# A nanobody against a SnoaL-like domain-containing protein

The bacterial target's sequence: MLTQEAIKELAIDWYKKLDVHVPMVEVLPLLADAELEMVFPEATVYGYAGFEGWFQRVIRIFFDEVHTVKSVESEISGDKATVKVVVQWEASVWNAPEPFSKRIKCDAFQTWEVKLNDAGKVIISKYIVDGLEYHEGSATL

The starting nanobody, numbered sequentially like the target: QVQLVESGGALVQPGGSLRLSCAASGFTVSKAFMRWYRQAPGKEREWVAGMILGGIFASYEDSVKGRFTISRDDARNTVYLQMNSLKPEDTAVYYCNVYVRERYWGQGTQVTVSS

Backbone model:
Amino acid sequence: MLTQEAIKELAIDWYKKLDVHVPMVEVLPLLADAELEMVFPEATVYGYAGFEGWFQRVIRIFFDEVHTVKSVESEISGDKATVKVVVQWEASVWNAPEPFSKRIKCDAFQTWEVKLNDAGKVIISKYIVDGLEYHEGSATL
Amino acid sequence: QVQLVESGGALVQPGGSLRLSCAASGFTVSKAFMRWYRQAPGKEREWVAGMILGGIFASYEDSVKGRFTISRDDARNTVYLQMNSLKPEDTAVYYCNVYVRERYWGQGTQVTVSS
Repeated sequence: MLTQEAIKELAIDWYKKLDVHVPMVEVLPLLADAELEMVFPEATVYGYAGFEGWFQRVIRIFFDEVHTVKSVESEISGDKATVKVVVQWEASVWNAPEPFSKRIKCDAFQTWEVKLNDAGKVIISKYIVDGLEYHEGSATL
Repeated sequence: QVQLVESGGALVQPGGSLRLSCAASGFTVSKAFMRWYRQAPGKEREWVAGMILGGIFASYEDSVKGRFTISRDDARNTVYLQMNSLKPEDTAVYYCNVYVRERYWGQGTQVTVSS
């Protein structure tokens, strides 16, 4: 039921949704609610409400986002898995009143925990941005 | 070689203020994920504050919003936590944290708010 292919498909779907800044209704089905813990560079948030607060702020800061998945490695145990993701993240940010925007390009290293929900779909229950390795010439957070 | 040294913890009365410092070496604070955590006796370590974009985008745990302010001094390679309107429930060891290929913690600094 829980497979490495399903986990890879989840990762690709997640980043596509992040790239185009989809409405909350389209991203929430990929996430647990009660047990959701997300550790972002600047904040730890819990549940749909915490994620929404973070998501609404960051989609107003970063634009022209591109996530390119480099690897998804999972260790499955029953209906749960620990997942290591490496994804290249590109984004622009403009800090008014600076004359130009800045471009970020980095490899993000992430650890997820995923599980099957009651409908048999793979959802994220823990999402940790462990760190970033900036490419040459990148702006930094 | 990554080191974090917290300082500024003290005994203060409720309603008082403190500023904690986290001096960093072995990396540049402007290029890293710097966060504050705290641990009260018998409790798990909890996230308190973090920032990106030089402090333009700062986030706080709900119980400290409006009272605590995270900031950064790039010239001194130091991160600060300004704590105002302190309450007894803020009593904890405060830690700064960074991820540079792996997680690093400082030794902590004790903040005690006693009536």

All structures here are computed, and all binding effects are predicted from them rather than measured.

## Trial 1: F57→L

F57→L in the binder's CDR2 is predicted to boost binding. Phenylalanine rests against the target's helical R57 and I61. Leucine keeps both and adds target E42, while binder L53 gains target F62. A smaller, branched side chain probably fits this surface better. The variant becomes the template, the best design so far.

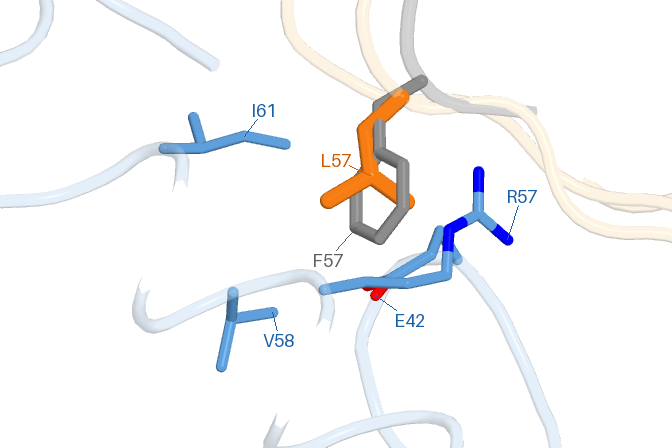
F57→L beside target E42, R57, V58 and I61, with the old side chain gray, the new one orange and target residues blue. The close-ups each come from a single predicted structure, whose polar contacts are dashed; the discussion ignores those that don't recur across predictions.

## Trial 2: A58→I

With A58→I in CDR2, the binder's hold is expected to loosen. Either residue hydrogen-bonds through its backbone to target R57, so the extra bulk adds no contact. Meanwhile, binder R35 loses its hydrogen bond to target P41 and binder I52 leaves target F62, suggesting an indirect disturbance. A58 stays.

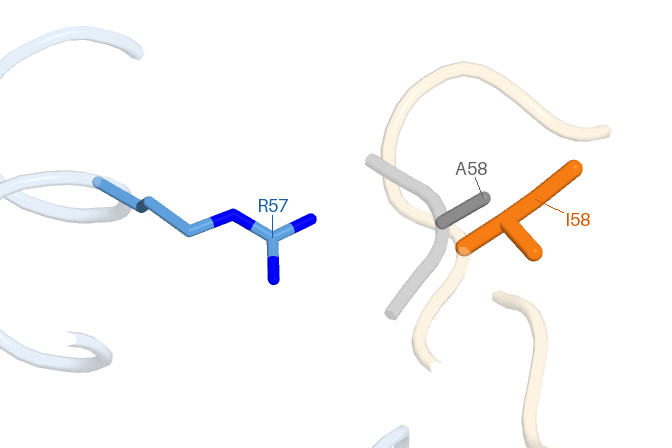
A58→I beside target R57.

## Trial 3: F33→Y, I52→L and L53→M

Carrying F33→Y, I52→L and L53→M, the binder is severely impaired in predicted binding. In the template, these CDR1 and CDR2 residues together cover target P41, E42, F62, V93, G131, L132 and L141. The variant has no reliable placement, so no single change can be blamed, and all three are dropped.

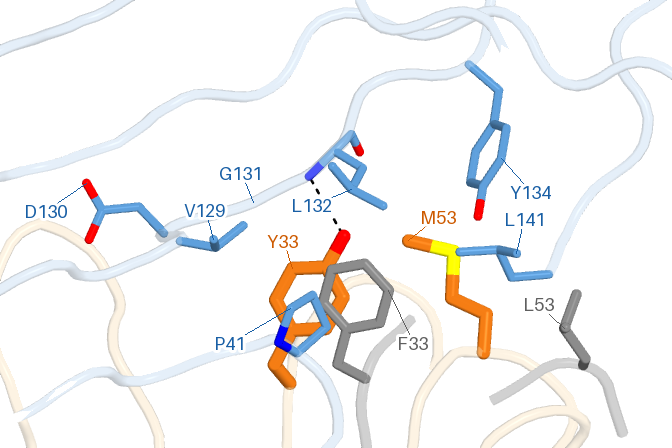
F33→Y and L53→M near target P41, V129, D130, G131, L132, Y134 and L141.

## Trial 4: G50→L

Predicted binding for G50→L is far weaker than for the template. This CDR2 glycine only grazes target E42, and with leucine the complex cannot be modelled with confidence. There may simply be no room for a large side chain. G50 remains.

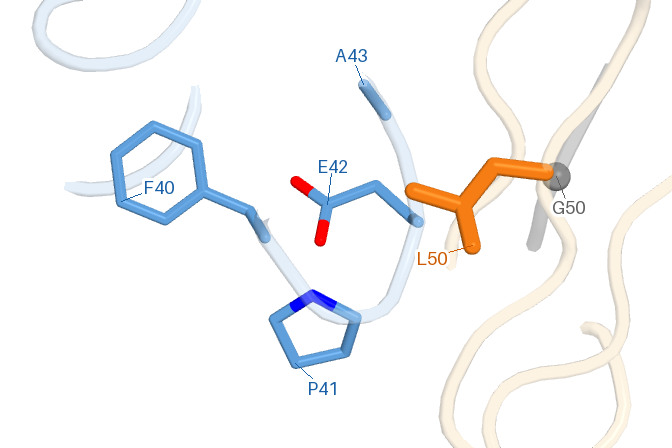
G50→L laid onto the template's pose, near target F40, P41, E42 and A43.

## Trial 5: F33→A

The computed effect of F33→A in CDR1 is roughly neutral. The ring touches target P41, G131, L132 and L141, whereas alanine reaches only P41, and binder I52 also loses target F62. Despite its many neighbors, the ring apparently contributes little overall. The template keeps F33.

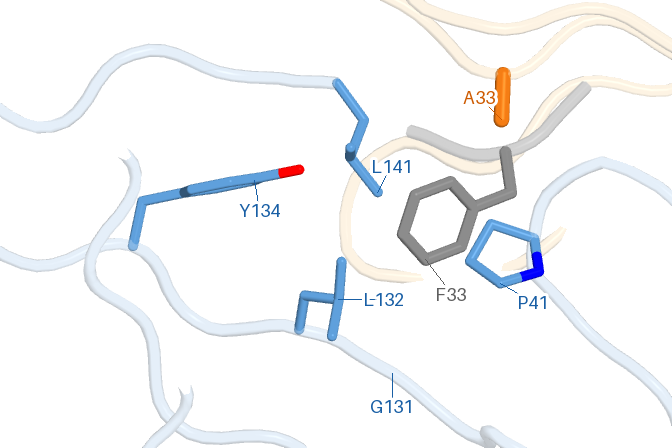
F33→A near target P41, G131, L132, Y134 and L141.

## Trial 6: R35→W

R35→W in CDR1 is predicted to compromise binding badly. Arginine lies against target P41 and donates hydrogen bonds to the backbone of F40 and P41. A rigid indole probably cannot match that reach or bonding, and the variant finds no convincing pose. R35 is retained.

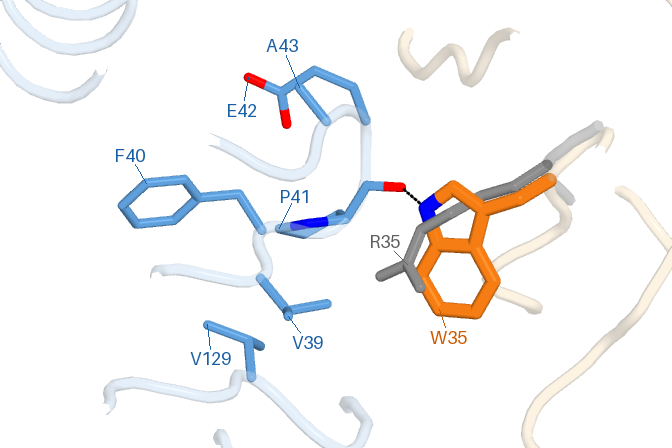
R35→W near target V39, F40, P41, E42, A43 and V129.

## Trial 7: F33→A, I52→F and Y99→L

Provided F33→A, I52→F and Y99→L are present together, the modelled hold tightens. A33 again touches only target P41. F52 keeps P41 but trades target E42, F62 and L141 for W89 and L132. In CDR3, L99 retains tyrosine's contacts with target D130 and G131 and adds P41 and L132. Binder R35 and W47 gain hydrogen bonds to target T44 and E42 respectively, while L53 and I56 lose target V93 and N95.

Removing the ring at 33 may let the other two side chains close around the target's hydrophobic P41 and L132, although their contributions cannot be separated. All three changes enter the template.

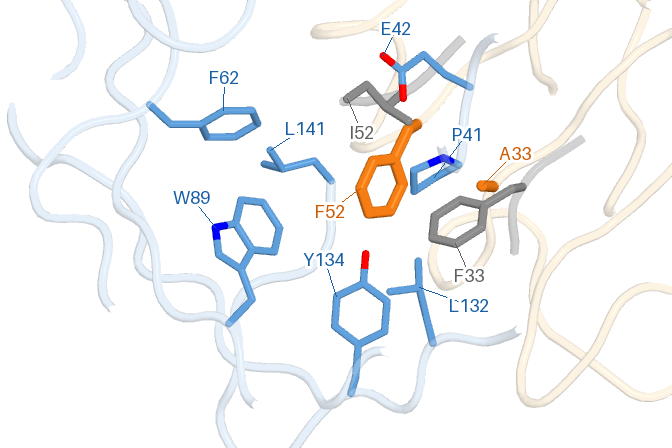
I52→F and F33→A near target P41, E42, F62, W89, L132, Y134 and L141.

## Trial 8: L57→Y, L99→N and V100→W

Carrying L57→Y, L99→N and V100→W, the binder is expected to bind much more weakly. In the template, L57 lies against target E42, R57, V58, I61 and F62, L99 covers P41 and D130 to L132, and V100 pairs its backbone with L132. No trustworthy pose emerges for the variant. Added bulk or lost hydrophobic packing could be responsible, and none of the changes is kept.

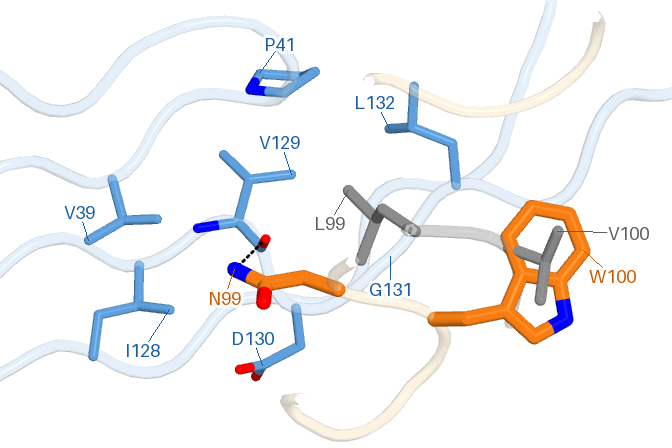
L99→N and V100→W near target V39, P41, I128, V129, D130, G131 and L132.

## Trial 9: G54→E

Computed binding for G54→E in CDR2 falls far below the template's. Glutamate forms a salt bridge with target K102, but glycine's backbone hydrogen bond to target L141 disappears. Binder F52 also leaves target P41 and L132, gaining E42. The new charge pair apparently cannot repay the disrupted packing, so G54 stays.

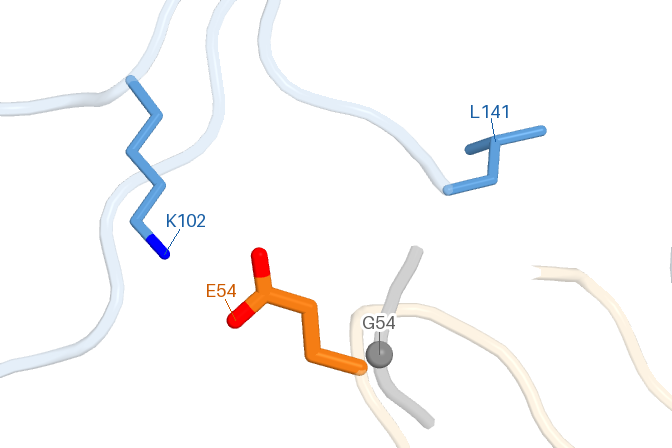
G54→E near target K102 and L141.

## Trial 10: L57→F

The predicted effect of L57→F is strongly unfavorable. The restored ring keeps target E42, R57, V58 and I61 and loses only F62, which hardly explains so large a drop. The direction agrees with trial 1, however, and the template keeps leucine.

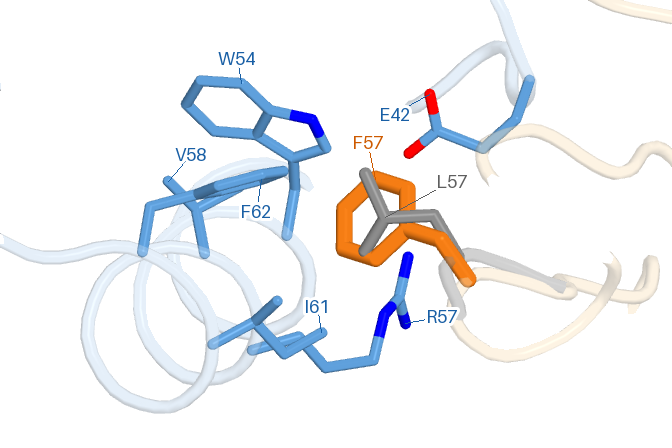
L57→F near target E42, W54, R57, V58, I61 and F62.

## Trial 11: R103→N

R103→N in CDR3 appears to boost predicted binding. Arginine hydrogen-bonds to the backbone of target F40, whereas asparagine merely brushes D130. Binder R35 shifts from target A43 and T44 to P41, S59 gains E42, L99 gains V129, and W47 loses its hydrogen bond to E42. The shorter side chain may let the interface settle better, even at the cost of hydrogen bonds. N103 joins the template.

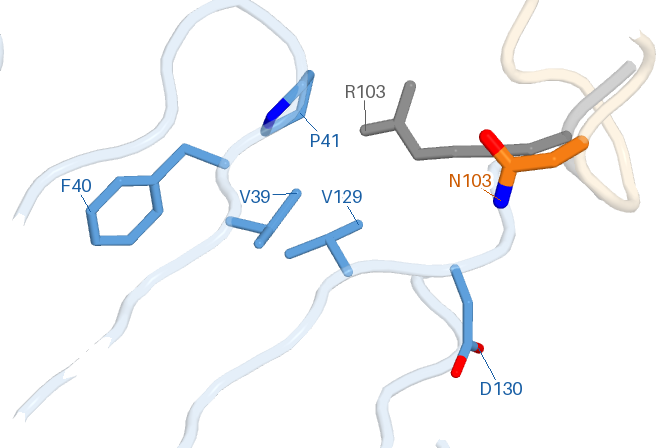
R103→N near target V39, F40, P41, V129 and D130.

## Trial 12: G50→R

With G50→R, the hold is expected to loosen sharply. Arginine might in principle pair with target E42, which glycine just skims, but the variant has no dependable pose. Since leucine fares similarly, size is the likely obstacle. G50 remains.

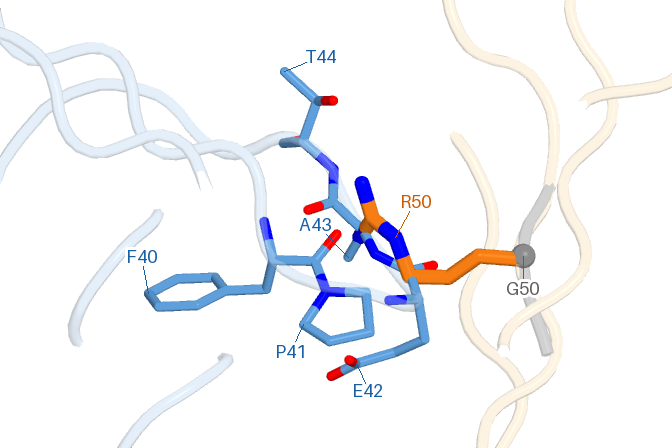
G50→R laid onto the template's pose, near target F40, P41, E42, A43 and T44.

## Trial 13: S30→L, F52→L and G54→E

Carrying S30→L, F52→L and G54→E, the binder is impaired in predicted binding. In CDR1, L30 loses serine's faint contacts with target Y134, T140 and L141. L52 keeps target P41 but exchanges W89 and L132 for E42 and L141. E54, like glycine in this template, scarcely reaches L141. Binder L99 also loses target L132, and L53 swaps target I104 for V93.

Thinner packing on L132 is a plausible cause, but G54→E is unfavorable alone in trial 9, so the blame is uncertain. The template is unchanged.

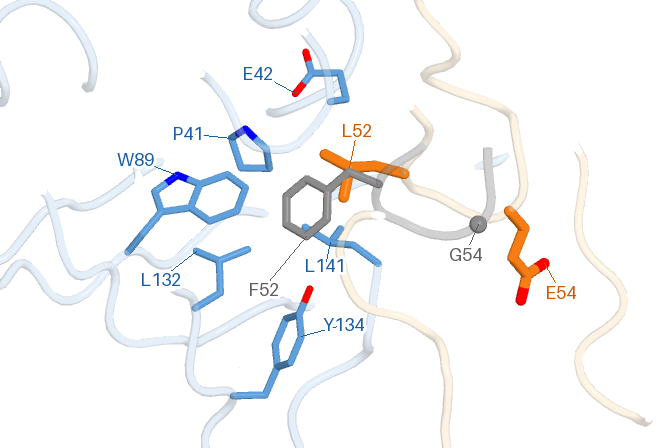
F52→L and G54→E near target P41, E42, W89, L132, Y134 and L141.

## Trial 14: A58→I

On the present template, predicted binding for A58→I is about level. Alanine's marginal contact with target R57 becomes a backbone hydrogen bond, while binder L53 and I56 lose target L141 and I61 respectively. These effects may cancel. Compared with trial 2, the result suggests that this change's cost depends on its surroundings. A58 stays.

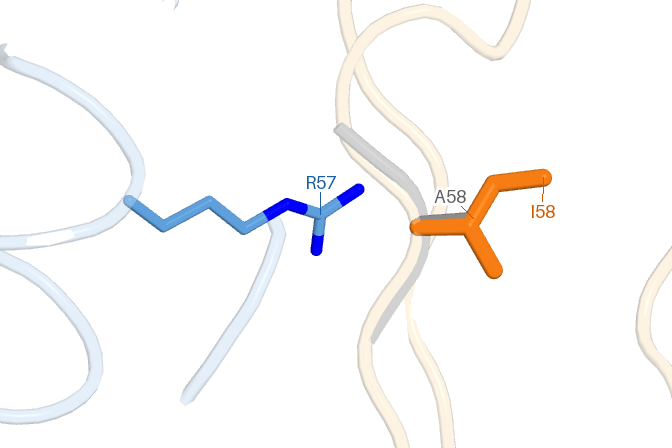
A58→I beside target R57.

## Trial 15: V100→Q

The computed effect of V100→Q in CDR3 is about neutral. Both residues make the same backbone-to-backbone hydrogen bond with target L132, which probably explains why a polar side chain is tolerated. V100 is retained.

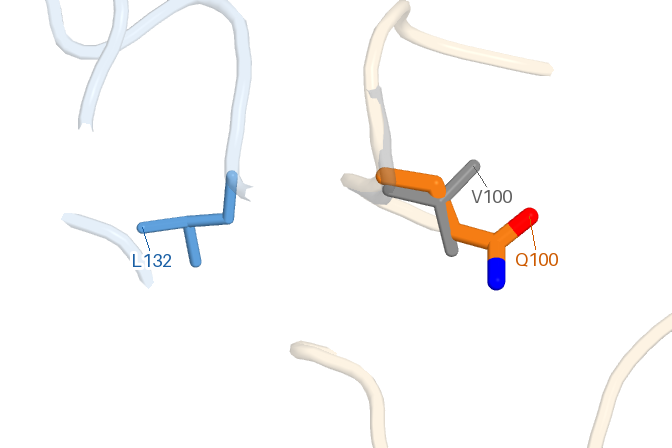
V100→Q beside target L132.

## The final design

The best design comes from trial 11 and carries F33→A, I52→F, F57→L, Y99→L and R103→N. Its interface is modelled with confidence, and its predicted binding is far stronger than the starting nanobody's.

Final sequence: QVQLVESGGALVQPGGSLRLSCAASGFTVSKAAMRWYRQAPGKEREWVAGMFLGGILASYEDSVKGRFTISRDDARNTVYLQMNSLKPEDTAVYYCNVLVRENYWGQGTQVTVSS

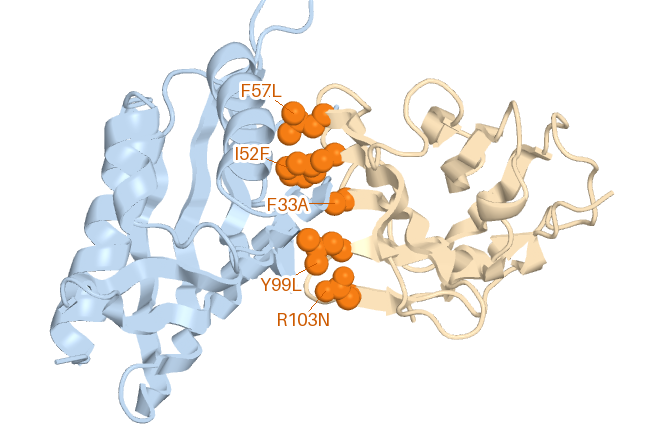
The final complex, with the target pale blue, the binder pale orange and side chains that differ from the start as orange spheres.

## What this target wants from a binder

The predictions favor hydrophobic packing around target P41 and L132, supplied by binder F52 and L99 with a small A33 nearby. At binder position 57 they prefer leucine to phenylalanine against the helix bearing target R57, V58 and I61. Binder L53 and I56 extend this nonpolar surface toward target I104, V93 and L141, and framework W47 covers target E42 to T44.

Polar contacts complete the modelled interface. Binder R35 bonds to the backbone of target P41, the backbones of V100 and R101 pair with target L132, and R101 forms a salt bridge with target E133. Binder position 100 accepts valine or glutamine, while 103 does better with the shorter, uncharged asparagine than with arginine.

The predictions disfavor large side chains at binder position 50, tryptophan at 35 and glutamate at 54, and they show no gain from isoleucine at 58. Overall, they favor a close fit over added bulk or a salt bridge gained at the expense of packing.